The target is a DNA primase from Reyvirus, or possibly one domain of it, and the binder is a nanobody of 121 residues. All structures and binding effects here are computed, not measured.

Target sequence: MKVWAAAVVNNGGDHYVFVSLNKEGIREQILEMARNECDDRAYFEKYYADDYLDYDDYLVDQYLIQAHEEIDL

Starting nanobody: QVQLVESGGGLVQAGGSLRLSCAASGFDVDVWRMEWYRQAPGKEREGVALITPFGHGTRYADSVKGRFTISRDNAKNTVYLQMNSLKPEDTAVYYCNVRGRTRGGYRGDYWGQGTQVTVSA

Modelled complex:
Amino acid sequence: MKVWAAAVVNNGGDHYVFVSLNKEGIREQILEMARNECDDRAYFEKYYADDYLDYDDYLVDQYLIQAHEEIDL
Amino acid sequence: QVQLVESGGGLVQAGGSLRLSCAASGFDVDVWRMEWYRQAPGKEREGVALITPFGHGTRYADSVKGRFTISRDNAKNTVYLQMNSLKPEDTAVYYCNVRGRTRGGYRGDYWGQGTQVTVSA
């Protein structure tokens, strides 16, 4: 069985490992964390709107350190 | 340790197609935001295409929309730029790039050496 594992850092500088059966699950876990603590929307619209598809992609890129697919658990 | 190596450039007639490759090492291309840039002689470097983490979305400069497609092959750890309906104005050195910042710090700013694309009339 293969899973995705991601190293993530929050606003306070704390590191987490998220695990999911697919990369969409990693993305959703990151977004759930980020939405509970981060309110960068006005800043994103002013400075980064052209660098990302949307605010959610911006948030993912701010929190994600790295990720990879593990072969077997 | 992050390295990016572009290839696939060359001389092509207007209306033709090329596919550029950016072979990456030191990170997984699927997970980081990656871009293609280009620089024509006497002009500033400009963004051409980007792909967001996990391939969730793509974005293109207006001048290439509908003609260029960014994609990746995770098994080869490689990002591609498919360029169709090429015009002389697309003549430039093309670069791939990864950069970014996390809440824990700056990820880095890495560029390949570039690959020349020349489109003849």
């Amino acid at each position: 069985m293969k899973v995705w594992a991601a190293a993530v850092v929050n606003n306070g500088g704390d590191h987490y490992v998220f695990v999911s059966l697919n990369k969409e699950g990693i993305r959703e876990q990151i977004l759930e964390m980020a939405r509970n603590e981060c309110d960068d929307r006005a800043y994103f619209e002013k400075y980064y709107a052209d660098d990302y598809l949307d605010y959610d992609d911006y948030l993912v890129d701010q929190y994600l350190i790295q990720a990879h697919e593990e072969i077997d658990l | 340790q992050v390295q990016l190596v572009e290839s696939g450039g060359g001389l092509v007639q207007a209306g033709g197609s090329l596919r550029l490759s950016c072979a990456a090492s030191g990170f997984d291309v699927d997970v980081w935001r990656m871009e293609w840039y280009r620089q024509a002689p006497g002009k500033e470097r400009e963004g051409v295409a980007l792909i967001t983490p996990f391939g969730h979305g793509t974005r293109y400069a207006d001048s290439v929309k509908g003609r260029f497609t960014i994609s990746r092959d995770n098994a080869k750890n490689t990002v591609y730029l498919q360029m169709n309906s090429l015009k002389p104005e697309d003549t430039a050195v093309y670069y791939c790039n990864v950069r970014g910042r996390t809440r824990g710090g700056y990820r880095g700013d890495y560029w390949g050496q570039g690959t020349q694309v020349t489109v003849s009339a």

Residues are numbered sequentially along each chain, without an antibody numbering scheme.

The starting design meets an acidic surface with arginines: binder R33, R59, R103 and R107 pair with target D51, D50, D40 and D61, respectively. Binder V31 in CDR1 and P53 and F54 in CDR2 lie against a largely nonpolar patch that includes target W4, I26, V60, L64 and A67.

## Mutant 1: P53→F

Problem: Does P53→F weaken or strengthen predicted binding?

Solution: It weakens it. The binder's proline rests against target V60 and D61. The mutant cannot be placed reliably, so whether the loop misses proline's rigidity or lacks room for a ring is unclear.

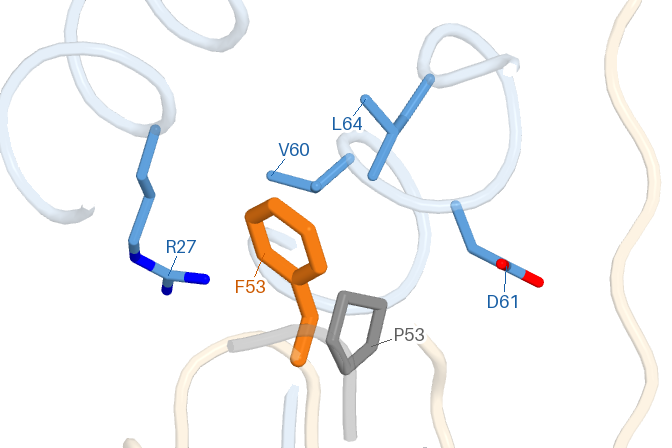
P53→F near target V60, D61 and L64, with the old side chain gray, the new one orange and target residues blue. Only one of the repeated predictions is pictured each time, with dashes for its possible hydrogen bonds; a bond that most other predictions lack is treated as absent in the text.

## Mutant 2: T52→H/G104→L

Problem: After T52→H/G104→L, does predicted binding go down?

Solution: Yes, it goes down. Binder T52 in CDR2 hydrogen-bonds to target D57, while G104 in CDR3 only grazes target V9. Both replacements add bulk, but the mutant's position is uncertain and neither can be singled out.

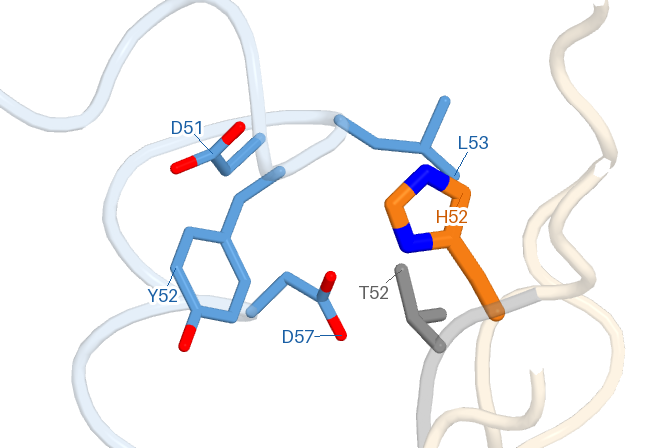
T52→H near target Y52, L53 and D57.

## Mutant 3: F54→W/R103→Y

Problem: Is it true that F54→W/R103→Y is predicted to bind more poorly than the best design so far?

Solution: Yes, it is. Binder F54 nestles among target W4, K23, I26, L64 and A67, and R103 pairs with target D40. A larger ring might crowd the first site and tyrosine gives up the charge at the second, but no dependable model separates these possibilities.

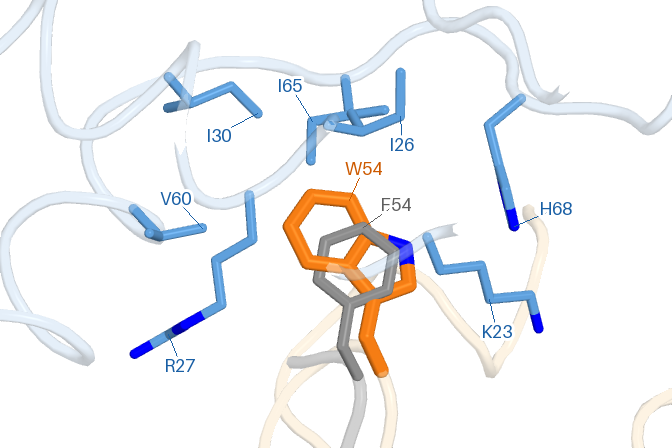
F54→W near target K23, I26 and R27.

## Mutant 4: L50→R/F54→N

Problem: Is L50→R/F54→N a weaker or stronger partner for the target?

Solution: Weaker, the prediction suggests. Binder L50 touches target D51, a plausible partner for arginine, while asparagine is small and polar for the greasy site of binder F54. Losing that ring may be the cost, though the mutant's placement is unresolved.

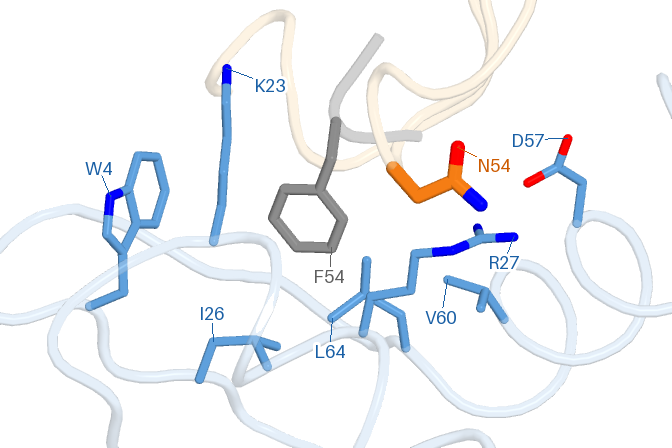
F54→N, laid onto the earlier design's pose, near target W4, K23, I26 and L64.

## Mutant 5: L50→Q

Problem: Is L50→Q expected to bind at least as well as the best design so far?

Solution: Yes, it roughly matches it, but is not kept. Leucine offers no hydrogen bond to target D51, so a polar replacement may sacrifice little. Where the glutamine sits is uncertain.

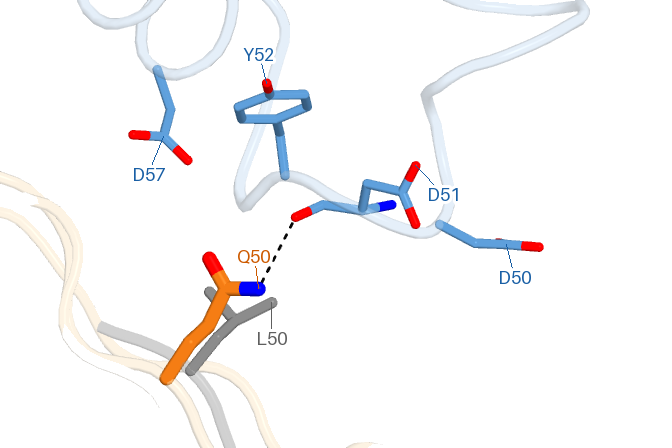
L50→Q near target D50, D51 and Y52.

## Mutant 6: R107→Y

Problem: Does R107→Y affect binding?

Solution: It seems to: predicted binding weakens. The binder's arginine forms a salt bridge with target D61 and hydrogen-bonds to the backbone of D61 and L64. Neutral tyrosine probably cannot replace that network, although no trustworthy structure shows what it does.

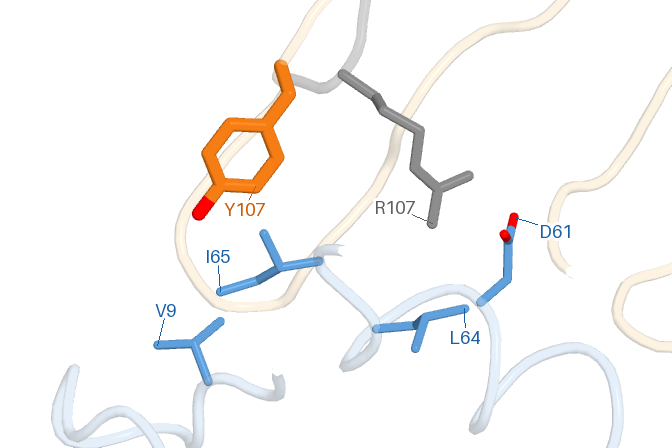
R107→Y near target D61, L64 and I65.

## Mutant 7: R101→Y

Problem: Does R101→Y weaken or strengthen predicted binding?

Solution: Neither; it holds steady, and the starting design stays. Both side chains merely brush target D61 and Q62, so this CDR3 position appears to contribute little in the present arrangement.

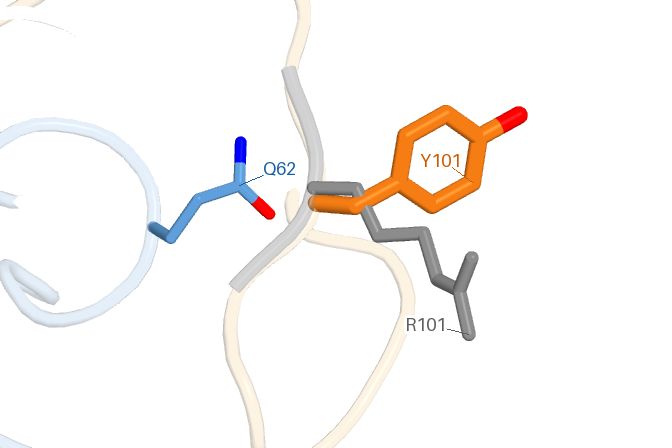
R101→Y near target Q62.

## Mutant 8: T102→S/G104→W

Problem: After T102→S/G104→W, does predicted binding go down?

Solution: No, it goes up, and both substitutions are carried forward. Binder T102 and G104 hardly reach the target. Now S102 hydrogen-bonds to the backbone of target Q62, while W104 spreads over target V9, N10, N11, Q62 and Y63, bonding to the backbone of V9 and Q62.

Tryptophan's broad ring and hydrogen-bond donor seem suited to this partly polar surface, though the two substitutions share the credit. Elsewhere, binder F54 shifts away from target W4 and A67.

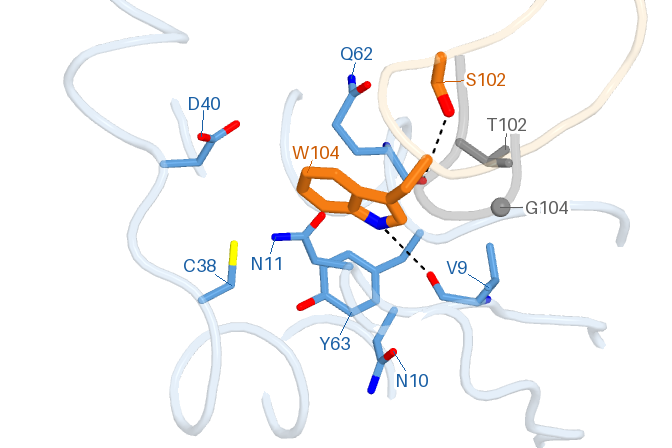
T102→S/G104→W near target V9, N10, N11, Q62 and Y63.

## Mutant 9: F54→W/R107→N

Problem: Is it true that F54→W/R107→N is predicted to bind more poorly than the best design so far?

Solution: Yes. Binder F54 now leans on target K23, R27 and V60, and R107 still pairs with target D61. Extra bulk or lost charge could each hurt, and the mutant has no convincing placement to decide between them.

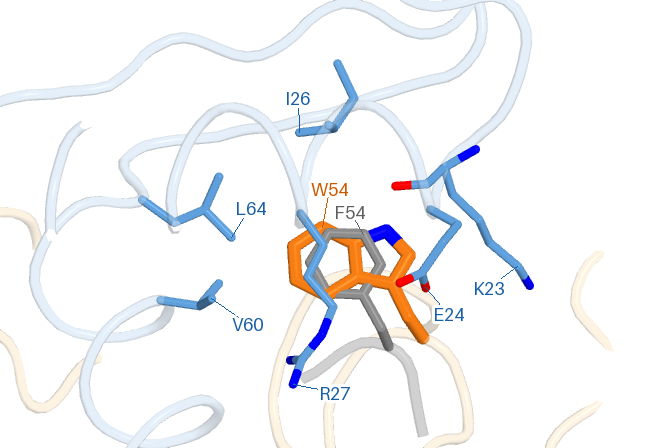
F54→W near target K23, R27 and V60.

## Mutant 10: P53→F

Problem: With S102 and W104 in the binder, is P53→F a weaker or stronger partner?

Solution: Weaker, by prediction. The proline here sits against target Y52 and D61. Phenylalanine again leaves the complex poorly defined, so contacts cannot explain the loss.

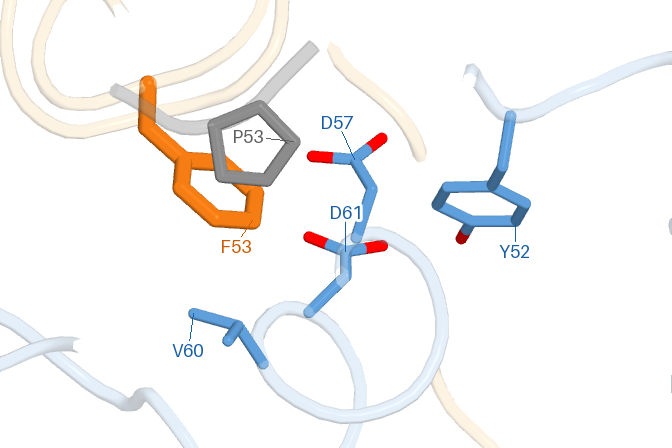
P53→F near target Y52, V60 and D61.

## Mutant 11: P53→F/R103→G

Problem: Is P53→F/R103→G expected to bind at least as well as the best design so far?

Solution: No, it falls far short. Binder R103 pairs with target D40 and lies against Y43; glycine can do neither and may loosen CDR3. That plausibly adds to the cost of P53→F alone, though the mutant's structure is doubtful.

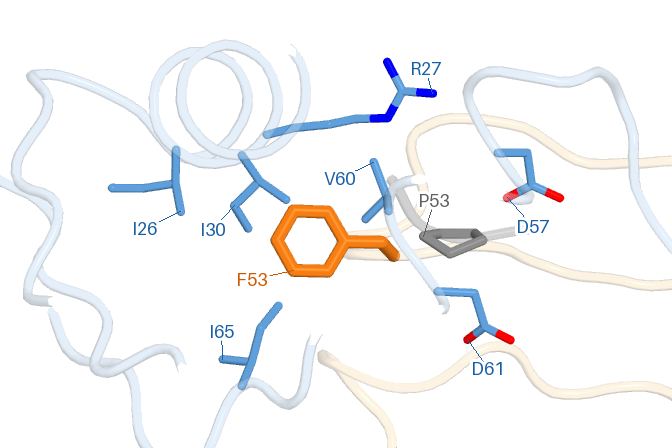
P53→F near target D57, V60 and D61.

## Mutant 12: T52→A

Problem: Does T52→A affect predicted binding?

Solution: It doesn't appear to, and it is not kept. Binder T52 touches target Y52 and hydrogen-bonds to D57; alanine gives these up for a nonpolar contact with target L53. Binder R99 also replaces R33 as the salt-bridge partner of target D51. The exchanges seem to balance.

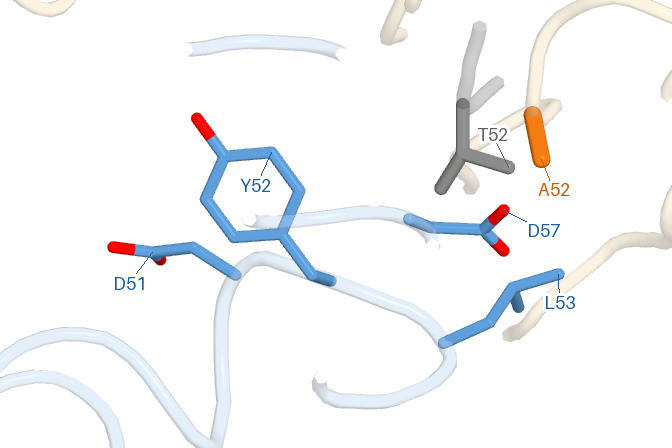
T52→A near target Y52, L53 and D57.

## Mutant 13: V31→F/R103→W

Problem: Does V31→F/R103→W weaken or strengthen predicted binding?

Solution: It weakens it greatly. Binder V31 fits against target W4, L64 and A67, where a ring may be too large, and tryptophan removes binder R103's charge beside target D40. With no reliable arrangement for the mutant, the blame cannot be divided.

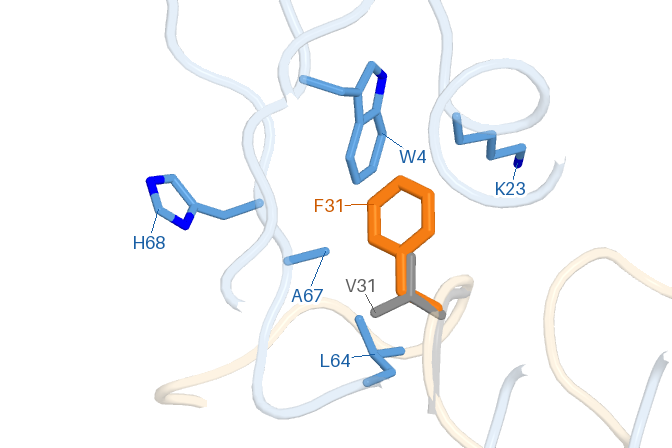
V31→F, laid onto the earlier design's pose, near target W4, L64 and A67.

## Mutant 14: R103→Y

Problem: After R103→Y alone, does predicted binding go down?

Solution: No, it stays level, and arginine is retained. Tyrosine replaces the salt bridge to target D40 with a hydrogen bond, keeps the main-chain bond to Q62, and lies against N11, Q62 and Y63. Binder W104 shifts toward target G12 and G13. A positive charge at 103 thus seems dispensable, at least when another donor reaches D40.

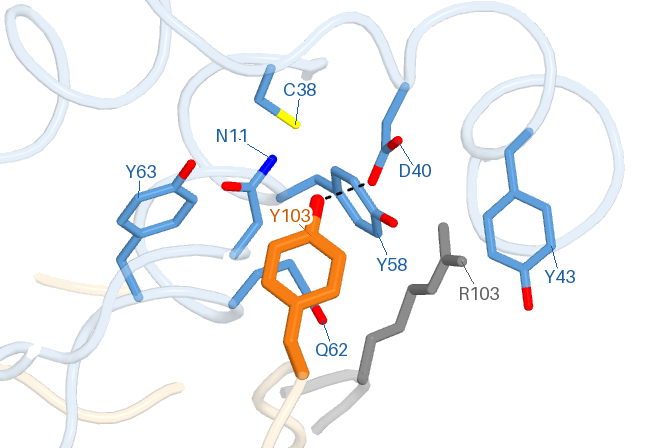
R103→Y near target N11, D40, Q62 and Y63.

## Mutant 15: T52→A/G100→R

Problem: Is it true that T52→A/G100→R is predicted to bind more poorly than the best design so far?

Solution: No, it is predicted to bind far more strongly, and both substitutions are carried forward. Binder A52 again trades target D57 for L53. Binder G100 has no lasting contact, whereas R100 forms a salt bridge with target D61 and hydrogen-bonds to the backbone of D61, L64 and I65.

Since T52→A alone changes little, the arginine probably drives the gain, perhaps helped by the alanine. Its charged tip can serve an acid and several backbone carbonyls at once.

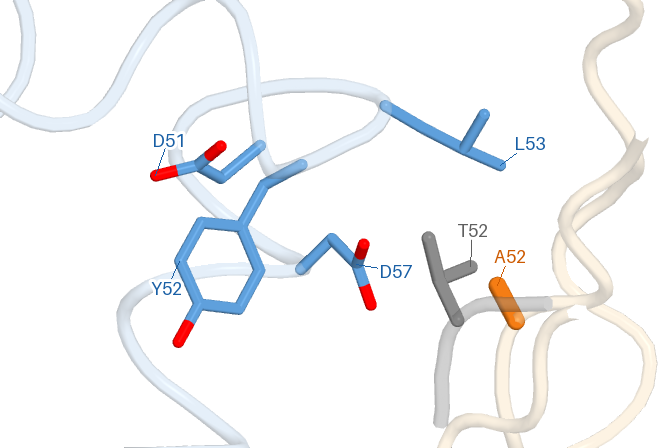
T52→A near target Y52, L53 and D57.

## Mutant 16: P53→F

Problem: With A52 and R100 in the binder, is P53→F a weaker or stronger partner?

Solution: Much stronger, the prediction indicates, and it is kept. Proline now scarcely meets target D57. Phenylalanine covers target V60, D61 and L64, and its backbone, which has the NH that proline lacks, hydrogen-bonds to D57. Binder F54 also regains target A67.

The same substitution lowers predicted binding in earlier backgrounds. The smaller neighbor at 52, or anchoring by R100, may position the loop so that the ring fits.

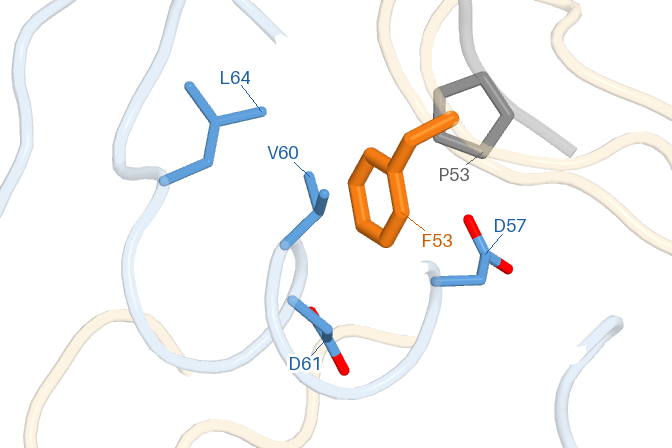
P53→F near target D57, V60, D61 and L64.

## Mutant 17: D30→M/R103→L

Problem: Is D30→M/R103→L expected to bind at least as well as the best design so far?

Solution: No, it falls far short. Binder M30 still touches target W4 but loses aspartate's salt bridge to K23. Binder L103 rests on target Q62 and Y63 but, unlike arginine or tyrosine, cannot bond to D40. The binder's R33 and R101 also lose salt bridges, to target D57 and D51. Nonpolar packing seems a poor exchange here, though neither substitution is tested alone.

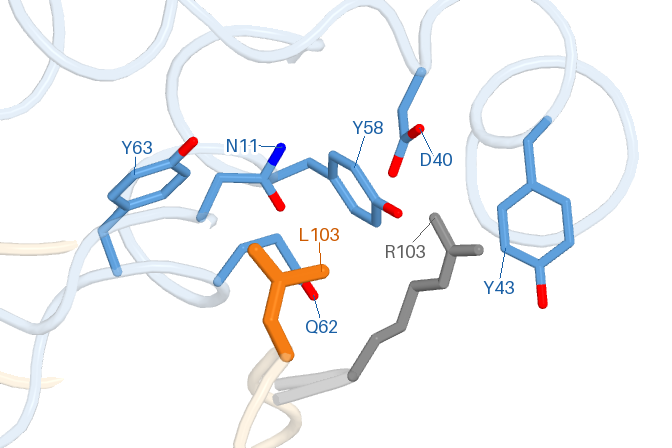
R103→L near target D40, Y43, Q62 and Y63.

## Mutant 18: F54→L/Y106→W

Problem: Does F54→L/Y106→W affect binding?

Solution: It seems to: predicted binding weakens sharply. Binder L54 keeps target K23, I26 and R27 but no longer reaches L64 or A67, and binder F53 also slips off L64. Binder Y106 only skims target L64, and W106 finds no stable contact. An underfilled site at 54 is the likelier cause, though the tryptophan may contribute.

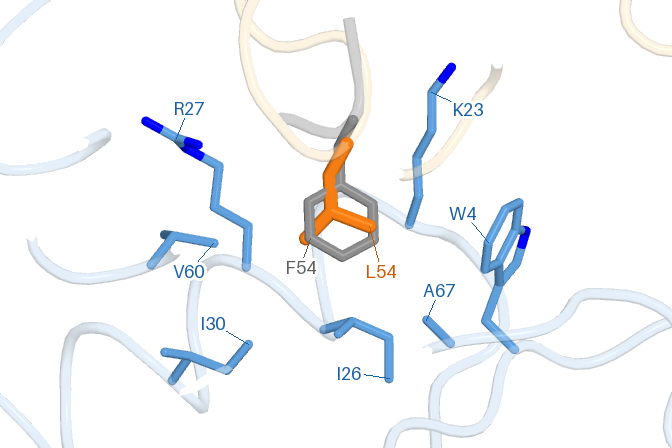
F54→L near target K23, I26, R27 and A67.

## Mutant 19: F53→Q/S102→N

Problem: Does F53→Q/S102→N weaken or strengthen predicted binding?

Solution: It weakens it greatly. Binder Q53 still meets target V60 and D61 but loses L64 and the main-chain bond to D57. Binder N102 keeps its hydrogen bond to the backbone of target Q62 but no longer packs against that residue. Binder V31 also leaves target W4 and A67. A polar glutamine probably suits the nonpolar patch poorly, but either substitution could matter.

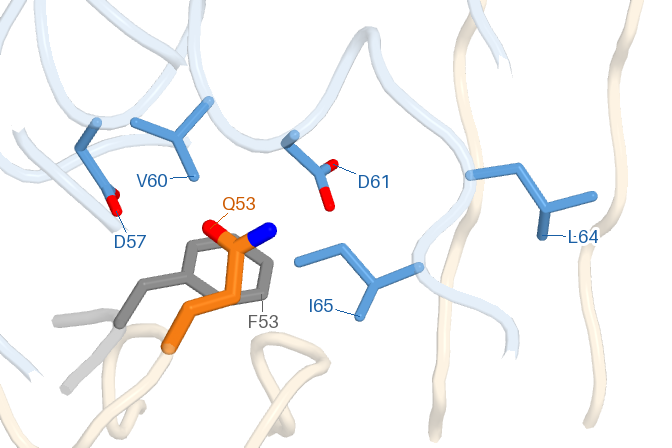
F53→Q near target D57, V60, D61 and L64.

## What this target wants

The best design overall is mutant 16, carrying T52→A/P53→F/G100→R/T102→S/G104→W. It is predicted to bind far better than the start, with a confidently modelled interface.

Final nanobody: QVQLVESGGGLVQAGGSLRLSCAASGFDVDVWRMEWYRQAPGKEREGVALIAFFGHGTRYADSVKGRFTISRDNAKNTVYLQMNSLKPEDTAVYYCNVRRRSRWGYRGDYWGQGTQVTVSA

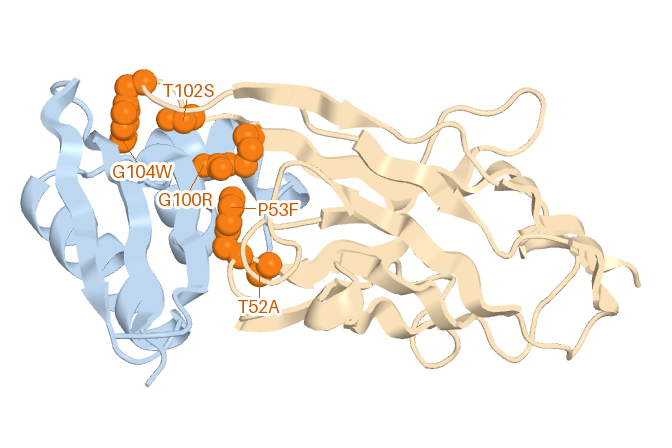
The whole final complex, with the target pale blue, the binder pale orange and side chains that differ from the start as orange spheres.

The predictions favor a nonpolar cluster of binder V31, F53 and F54 over target W4, I26, V60, L64 and A67. Phenylalanine at 53 helps only once A52 and R100 are present, so a rejected substitution can deserve another try after its surroundings change.

In CDR3, they favor arginine at 100 for target D61 and the nearby backbone, and serine at 102 together with tryptophan at 104 around target V9 to N11, Q62 and Y63. Position 103 appears to need a donor that reaches target D40, such as arginine or tyrosine. Binder D30, R33 and R101 complement target K23, D57 and D51.

The predictions discourage replacing F54, enlarging 31 or 52, making 53 polar, and putting nonpolar residues at 30 or 103, although these warnings all come from paired substitutions. Removing R107 is also unfavorable, at least before R100 arrives to engage target D61.